# Design review: a minibinder against Rickettsia conorii CspA

The target is the cold shock-like protein CspA from Rickettsia conorii.

Target sequence: MATNIVGKVKWYNSTKNFGFIEQDNGGKDVFVHKSAVDAAGLHSLEEGQDVIFDLEEKQGKAYAVNLRIK

Starting minibinder: SLSPNDRRNVEFLIDVLSEMIQEARDAGGKDAKLIDDIVEVAADIARYARRHLPKSPRIERLFSDLAREAKRTRSVAVMQRELNKVIAAVQ

In silico complex, binder last:
């Protein structure tokens, strides 16, 4: 499992609290859902915000878990 | 055309809109809160496309059309028809 990945919020929708994170070291964009934002104790994310997370794969899609602000 | 990364992101956005539209349809097509959310999310997706899909002008235009028509009509049927154009273009 890939852990402590550094990335930057590429786009975030605050109506449904979901978005994309661009990984600092390259790779495909990582999806972030409301549940990960809530679990981090955050109300929302901002575009350009540096974040740290672990990767979780579900059904061939990469999601951010253990999300925290850098 | 879309890079593999952009294709994955666009497909995810299509799924989000499709689910929201279906929820609004299941609620009878007149739930103002559900329709407001679609209008807002569609507008935000159009912003994403303008900023992050510069080499895919057809996809960007289709998302922009969807956002405009969703706001103008507030019609679930129109939202679905516009989304179907995006789906067809990604295939």
């Amino acid at each position: 499992m890939a852990t402590n990945i550094v990335g930057k919020v590429k786009w975030y929708n605050s109506t449904k609290n979901f978005g994309f994170i661009e990984q600092d070291n390259g790779g495909k964009d990582v999806f972030v859902h409301k549940s990960a934002v809530d679990a981090a104790g955050l109300h929302s994310l901002e575009e350009g915000q540096d974040v740290i997370f672990d990767l979780e794969e579900k059904q061939g899609k990469a999601y951010a878990v253990n999300l925290r602000i850098k | 055309s879309l890079s593999p990364n952009d294709r994955r992101n666009v497909e995810f956005l299509i799924d989000v809109l499709s689910e929201m539209i279906q929820e609004a349809r299941d609620a009878g097509g007149k739930d103002a809160k559900l329709i407001d959310d679609i209008v807002e999310v569609a507008a935000d997706i159009a912003r994403y496309a303008r900023r992050h899909l510069p080499k895919s002008p057809r996809i960007e235009r289709l998302f922009s059309d969807l956002a405009r028509e969703a706001k103008r009509t507030r019609s679930v049927a129109v939202m679905q028809r516009e989304l179907n154009k995006v789906i067809a273009a990604v295939q």

All structures and binding changes described here are computational predictions rather than measurements.

## 1. Y48G+H52S

Here Y48G+H52S sharply lowers predicted binding, and the starting design remains the running best. On the binder's second helix, Tyr48 lies against target Trp11 and Phe20, while His52 touches target Lys10 and hydrogen-bonds to its backbone. With both rings removed, no reliable pose emerges. Lost packing and a helix loosened by glycine are plausible causes, but the two mutations cannot be separated.

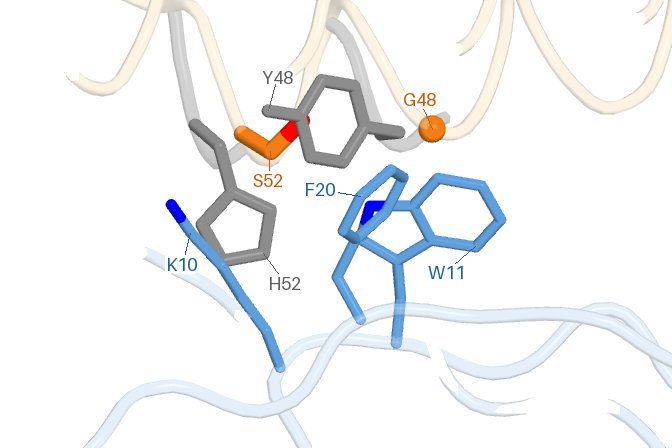
Y48G+H52S beside target Lys10, Trp11 and Phe20, with old side chains gray, new ones orange and target residues blue. Only one of the repeated predictions is pictured each time, with dashes for its possible hydrogen bonds; only those that persist from model to model count as bonds in the text.

## 2. F12Y+V41Q

Set against the running best, F12Y+V41Q has far inferior predicted binding and is dropped. Binder Phe12, on the first helix, contacts target Phe18, Phe20, Phe31 and His33; tyrosine trades Phe18 and His33 for Lys61. On the second helix, Gln41 adds a hydrogen bond to target Asn13, but binder Asp44 loses its hold on target Trp11. Either added polar group may disturb packing on this aromatic surface.

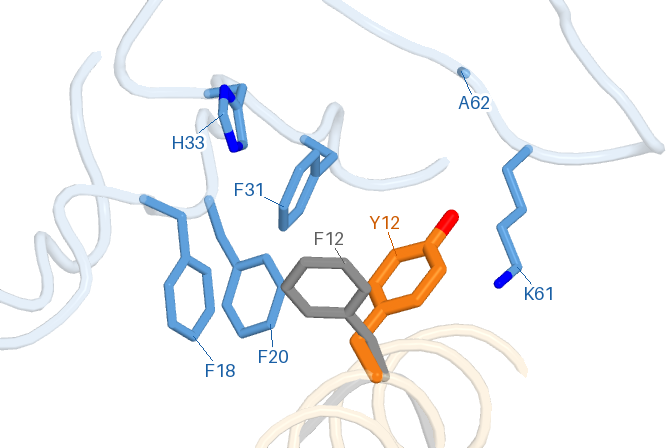
F12Y among target Phe18, Phe20, Phe31, His33 and Lys61.

## 3. R8Q

The R8Q variant is expected to bind slightly better and becomes the running best. Arg8, on the first helix, rests against target Lys28. Glutamine keeps that contact, reaches target Phe31 and hydrogen-bonds to the backbone of target Asp29, although binder His52 loses its hydrogen bond. The new bond may help, as may removing a positive charge beside a lysine.

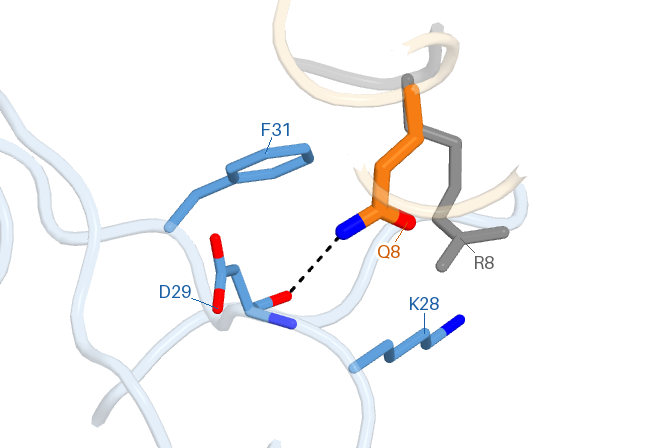
R8Q beside target Lys28, Asp29 and Phe31.

## 4. D37Y+Y48V

Here D37Y+Y48V greatly lowers computed binding and is discarded. In the running best, Asp37 on the second helix touches target Thr15, and Tyr48 covers target Trp11 and Phe20. The candidate cannot be placed on the target with confidence. Short, branched valine is probably a poor substitute for the ring, though the bulky Tyr37 may also contribute.

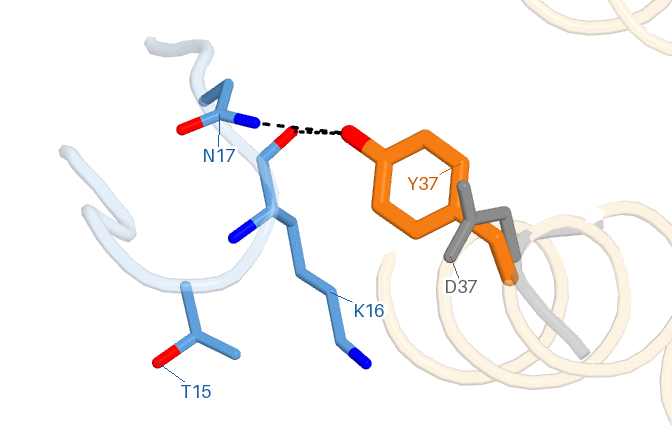
D37Y near target Thr15, Lys16 and Asn17, with the old binder laid onto the new pose.

## 5. F12I+V16I

Compared with the running best, F12I+V16I shows superior modelled binding, and both mutations are carried forward. Binder Ile12 keeps target Phe20 and Phe31, exchanging Phe18 and His33 for Lys61. One helical turn along, Val16 touches only target Phe18, whereas Ile16 also reaches Phe31. This rearranged hydrophobic packing may outweigh the lost salt bridge between binder Asp15 and target Lys61. Binder Gln8 also gains a hydrogen bond to the backbone of target Ala62.

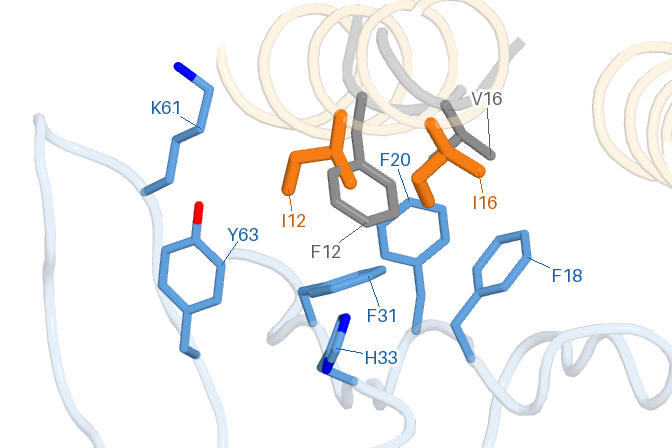
F12I+V16I against target Phe18, Phe20, Phe31, His33 and Lys61.

## 6. H52W

The H52W variant is predicted to bind about as well as the running best, so His52 stays. Both side chains lean on target Lys10. The larger indole finds no additional partner, which may be why its extra surface brings no benefit.

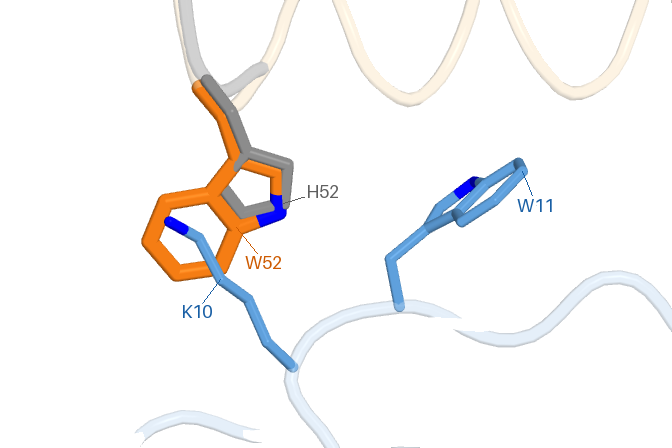
H52W beside target Lys10 and Trp11.

## 7. Y48M+R51I

Here Y48M+R51I keeps predicted binding steady and is not adopted. Binder Met48 holds target Trp11 but gives up Phe20, and Ile51 loses the salt bridge that Arg51 makes with target Glu47. A flexible hydrophobic chain apparently can stand in for the ring, and the salt bridge seems dispensable.

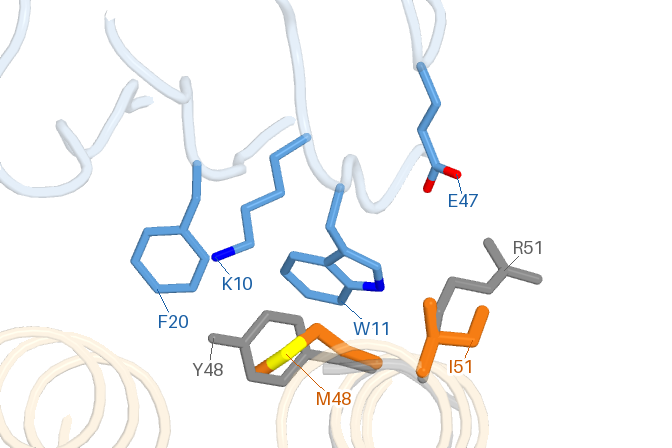
Y48M+R51I with target Lys10, Trp11, Phe20 and Glu47.

## 8. Y48F+S56E

In computed binding, Y48F+S56E is indistinguishable from the running best, which stays unchanged. Binder Phe48 covers target Trp11 and Phe20 as tyrosine does, suggesting that the hydroxyl adds little. Binder position 56 lies in a loop and makes no lasting target contact as either serine or glutamate.

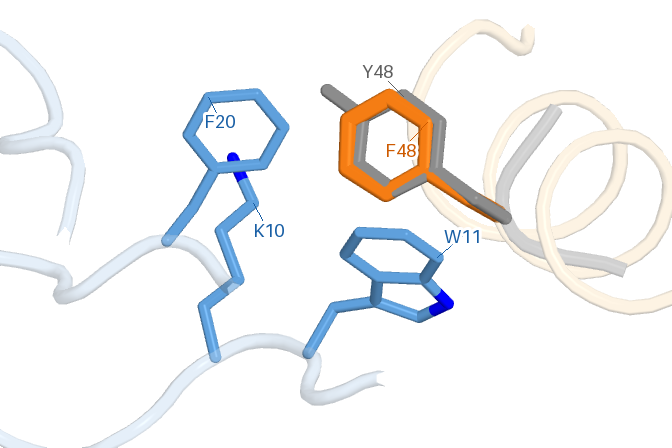
Y48F beside target Lys10, Trp11 and Phe20.

## 9. P4A

The P4A variant is expected to bind worse, so Pro4 is kept. Neither residue at this site, early in the first helix, has a steady target contact, so direct contacts do not explain the result. Elsewhere, binder Gln8, Ile12 and Val41 lose contacts with target Ala62, Lys61 and Phe18 respectively, hinting that proline helps position the binder.

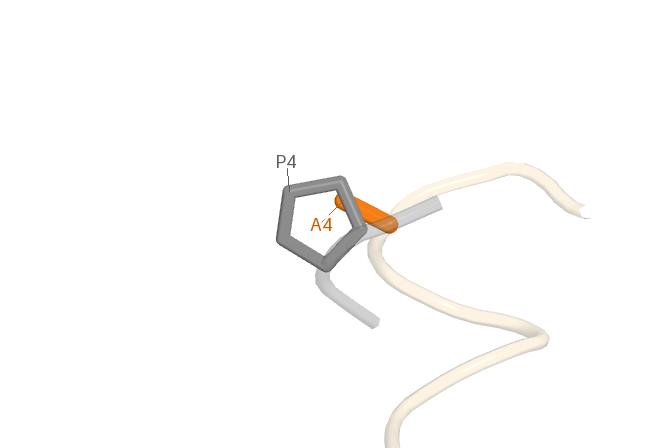
P4A, with no target residue close enough to be drawn.

## 10. D44M

Here D44M steeply lowers modelled binding and is rejected. Asp44, on the second helix, packs against target Trp11, makes a backbone hydrogen bond to it, and also hydrogen-bonds to target Asn13. Methionine merely touches Asn13, and new salt bridges elsewhere do not compensate. The site appears to need a compact polar side chain that can accept a hydrogen bond.

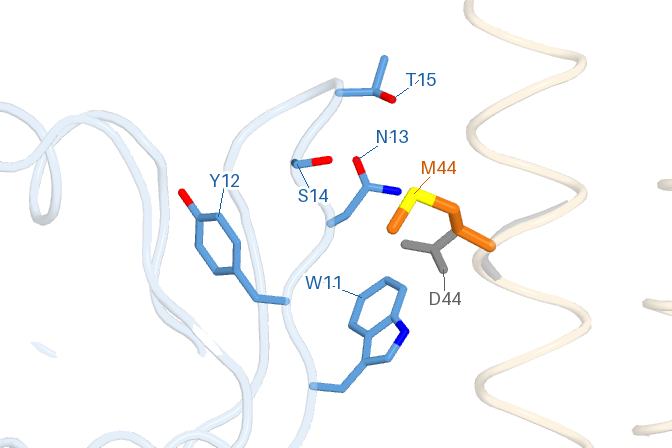
D44M beside target Trp11, Tyr12, Asn13, Ser14 and Thr15.

## 11. D37N+Y48I

Set against the running best, D37N+Y48I is far inferior in predicted binding and goes no further. Binder Asn37 touches target Thr15 as aspartate does. Ile48 retains target Trp11 but not Phe20, and binder Asp44 loses its backbone hydrogen bond. Met48 also misses Phe20 without evident cost, so shape is a likelier explanation: isoleucine, like valine, branches next to the backbone and may fit this helical site poorly. Both of those candidates also replace Asp37, however, so its loss could be responsible.

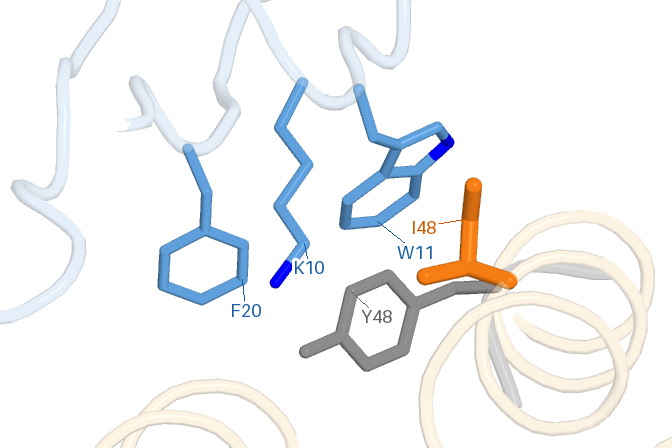
Y48I beside target Lys10, Trp11 and Phe20.

## 12. I12W+D44M

The I12W+D44M variant is predicted to bind far worse and is dropped. Binder Trp12 keeps the partners of isoleucine and adds target Val30 and Ala62, while Met44 again loses target Trp11 and the hydrogen bond to Asn13. D44M alone produces a large fall, and the broader contact at position 12 does not rescue it.

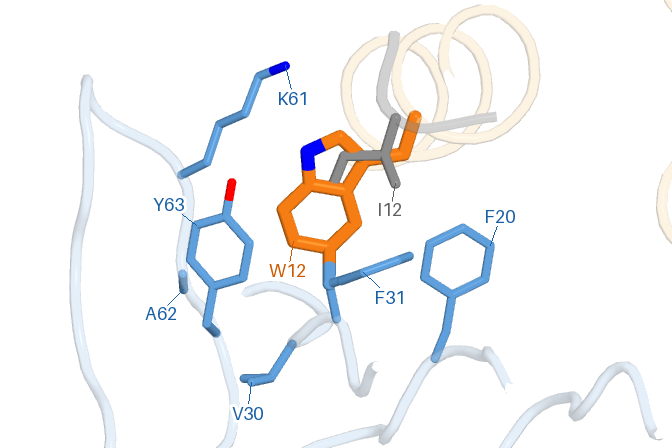
I12W among target Phe20, Val30, Phe31, Lys61 and Ala62.

## 13. R47K

Here R47K leaves computed binding about level, and arginine is retained. Binder Arg47, on the second helix, forms a salt bridge with target Glu47, whereas lysine finds no stable partner. The backbone hydrogen bond from binder Asp44 to target Trp11 also disappears, so neither interaction seems essential.

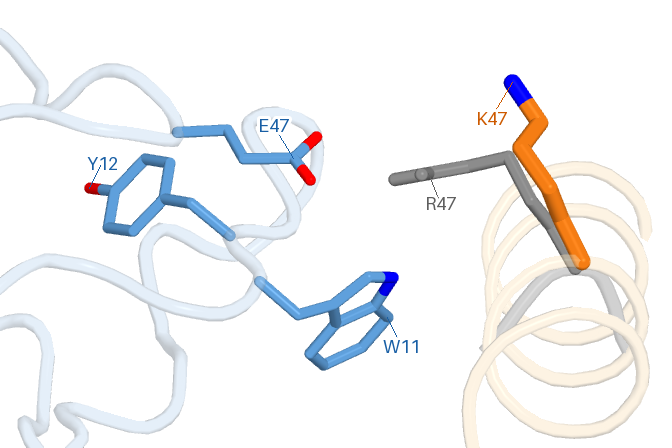
R47K near target Trp11, Tyr12 and Glu47.

## 14. I12F

The I12F reversion roughly matches the running best in predicted binding, so Ile12 stays. Phenylalanine adds target Tyr63 to Phe20, Phe31 and Lys61, and binder Asp15 regains its salt bridge, but binder Ile16 loses target Phe31. These changes may cancel, and the tie suggests that I12F's opposite, F12I, contributes little in candidate 5.

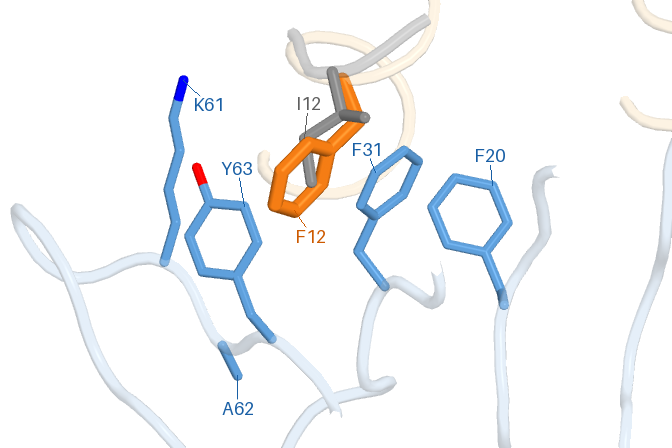
I12F among target Phe20, Phe31, Lys61 and Tyr63.

## 15. I16V

The I16V reversion is expected to bind worse and is not kept. Valine still touches target Phe18 but falls short of Phe31, and binder Gln8, Ile12 and Val41 also lose contacts. This isolates Ile16 as a useful part of candidate 5, probably because its extra carbon fills space against the target's rings.

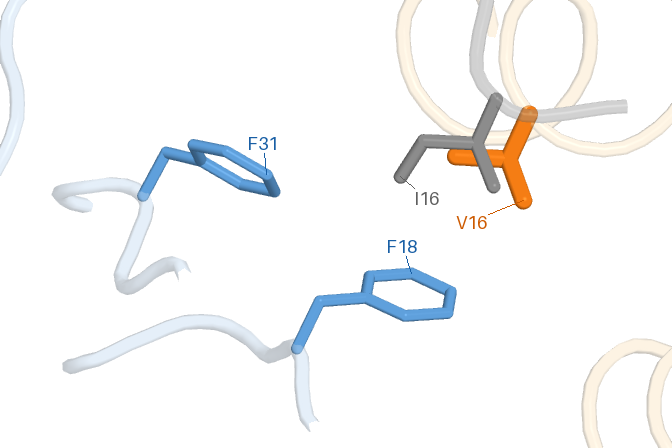
I16V against target Phe18 and Phe31.

## 16. L13F

Here L13F lowers predicted binding, and leucine stays. At this first-helix position, both residues contact target Trp11 and Phe20, so the ring gains no new partner. The contacts give no clear cause, though a larger, stiffer side chain may crowd a space that leucine already fills.

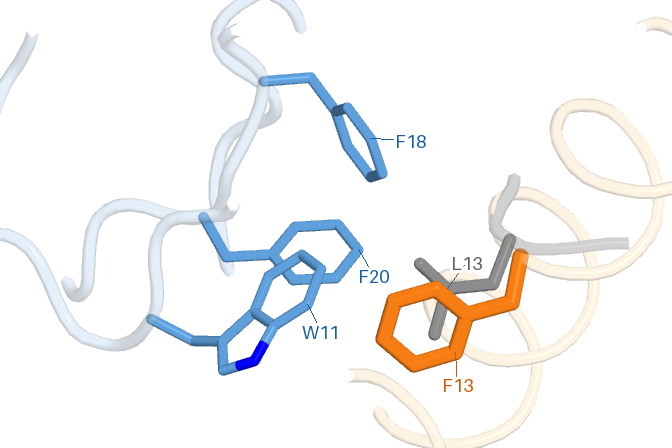
L13F beside target Trp11, Phe18 and Phe20.

## 17. I12F+H52F

Set against the running best, I12F+H52F has superior computed binding and takes its place. Binder Phe12 again reaches target Tyr63, and the salt bridge from binder Asp15 to target Lys61 returns. Phe52 keeps histidine's contact with target Lys10 and adds Trp11, although binder Ile45 loses that tryptophan. Since I12F alone is neutral, the gain points to H52F, by itself or together with Phe12. Reaching Trp11, which Trp52 does not do, is a plausible reason.

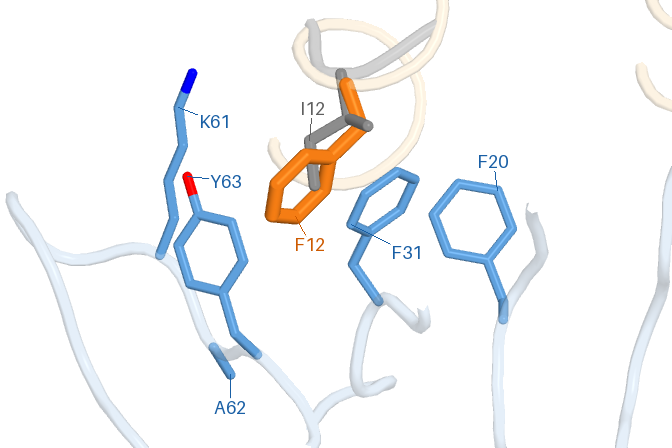
I12F beside target Phe20, Phe31, Lys61, Ala62 and Tyr63.

## 18. I16A

The I16A variant is predicted to bind worse, so Ile16 remains. Alanine keeps target Phe18 but loses Phe31, as valine does. Binder Gln8 and Val41 again lose target Ala62 and Phe18 respectively, supporting the idea that side-chain reach here helps seat the wider interface.

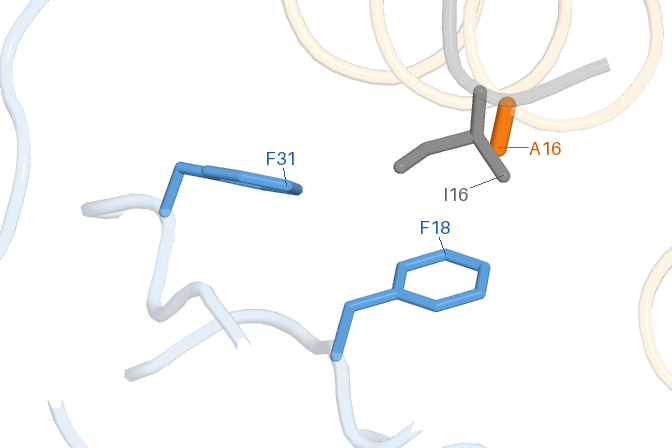
I16A against target Phe18 and Phe31.

## The resulting design

The overall best is candidate 17, which carries R8Q+V16I+H52F, with position 12 back at its original phenylalanine. Its predicted binding is far better than that of the starting design, and its interface is modelled with confidence.

Final sequence: SLSPNDRQNVEFLIDILSEMIQEARDAGGKDAKLIDDIVEVAADIARYARRFLPKSPRIERLFSDLAREAKRTRSVAVMQRELNKVIAAVQ

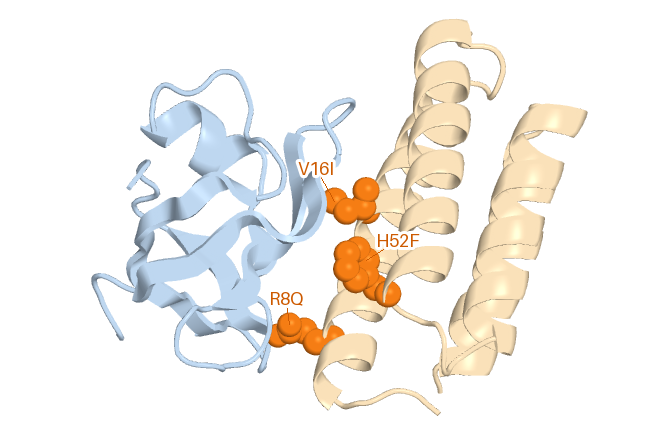
The final complex, with the target pale blue, the binder pale orange and side chains that differ from the start as orange spheres.

## What this target wants from a binder

The predictions favor two helices that cover target Trp11, Phe18, Phe20 and Phe31 with well-fitted hydrophobic side chains. On the binder's first helix, they favor isoleucine over smaller residues at 16, leucine over phenylalanine at 13, and either phenylalanine or isoleucine at 12. Gln8, bonding to the target's backbone, offers a slight advantage, and Pro4 is worth keeping despite having no direct partner.

On the second helix, they favor Asp44 against target Trp11 and Asn13, and Phe52 against target Lys10 and Trp11, at least alongside binder Phe12. Position 48 accepts tyrosine, phenylalanine or methionine. Either salt bridge to target Glu47 appears expendable, though removing both is untested.

The clearest mutation to avoid is D44M. Glycine, valine or isoleucine at 48, and F12Y+V41Q, also accompany large predicted losses, but that evidence comes only from paired mutations.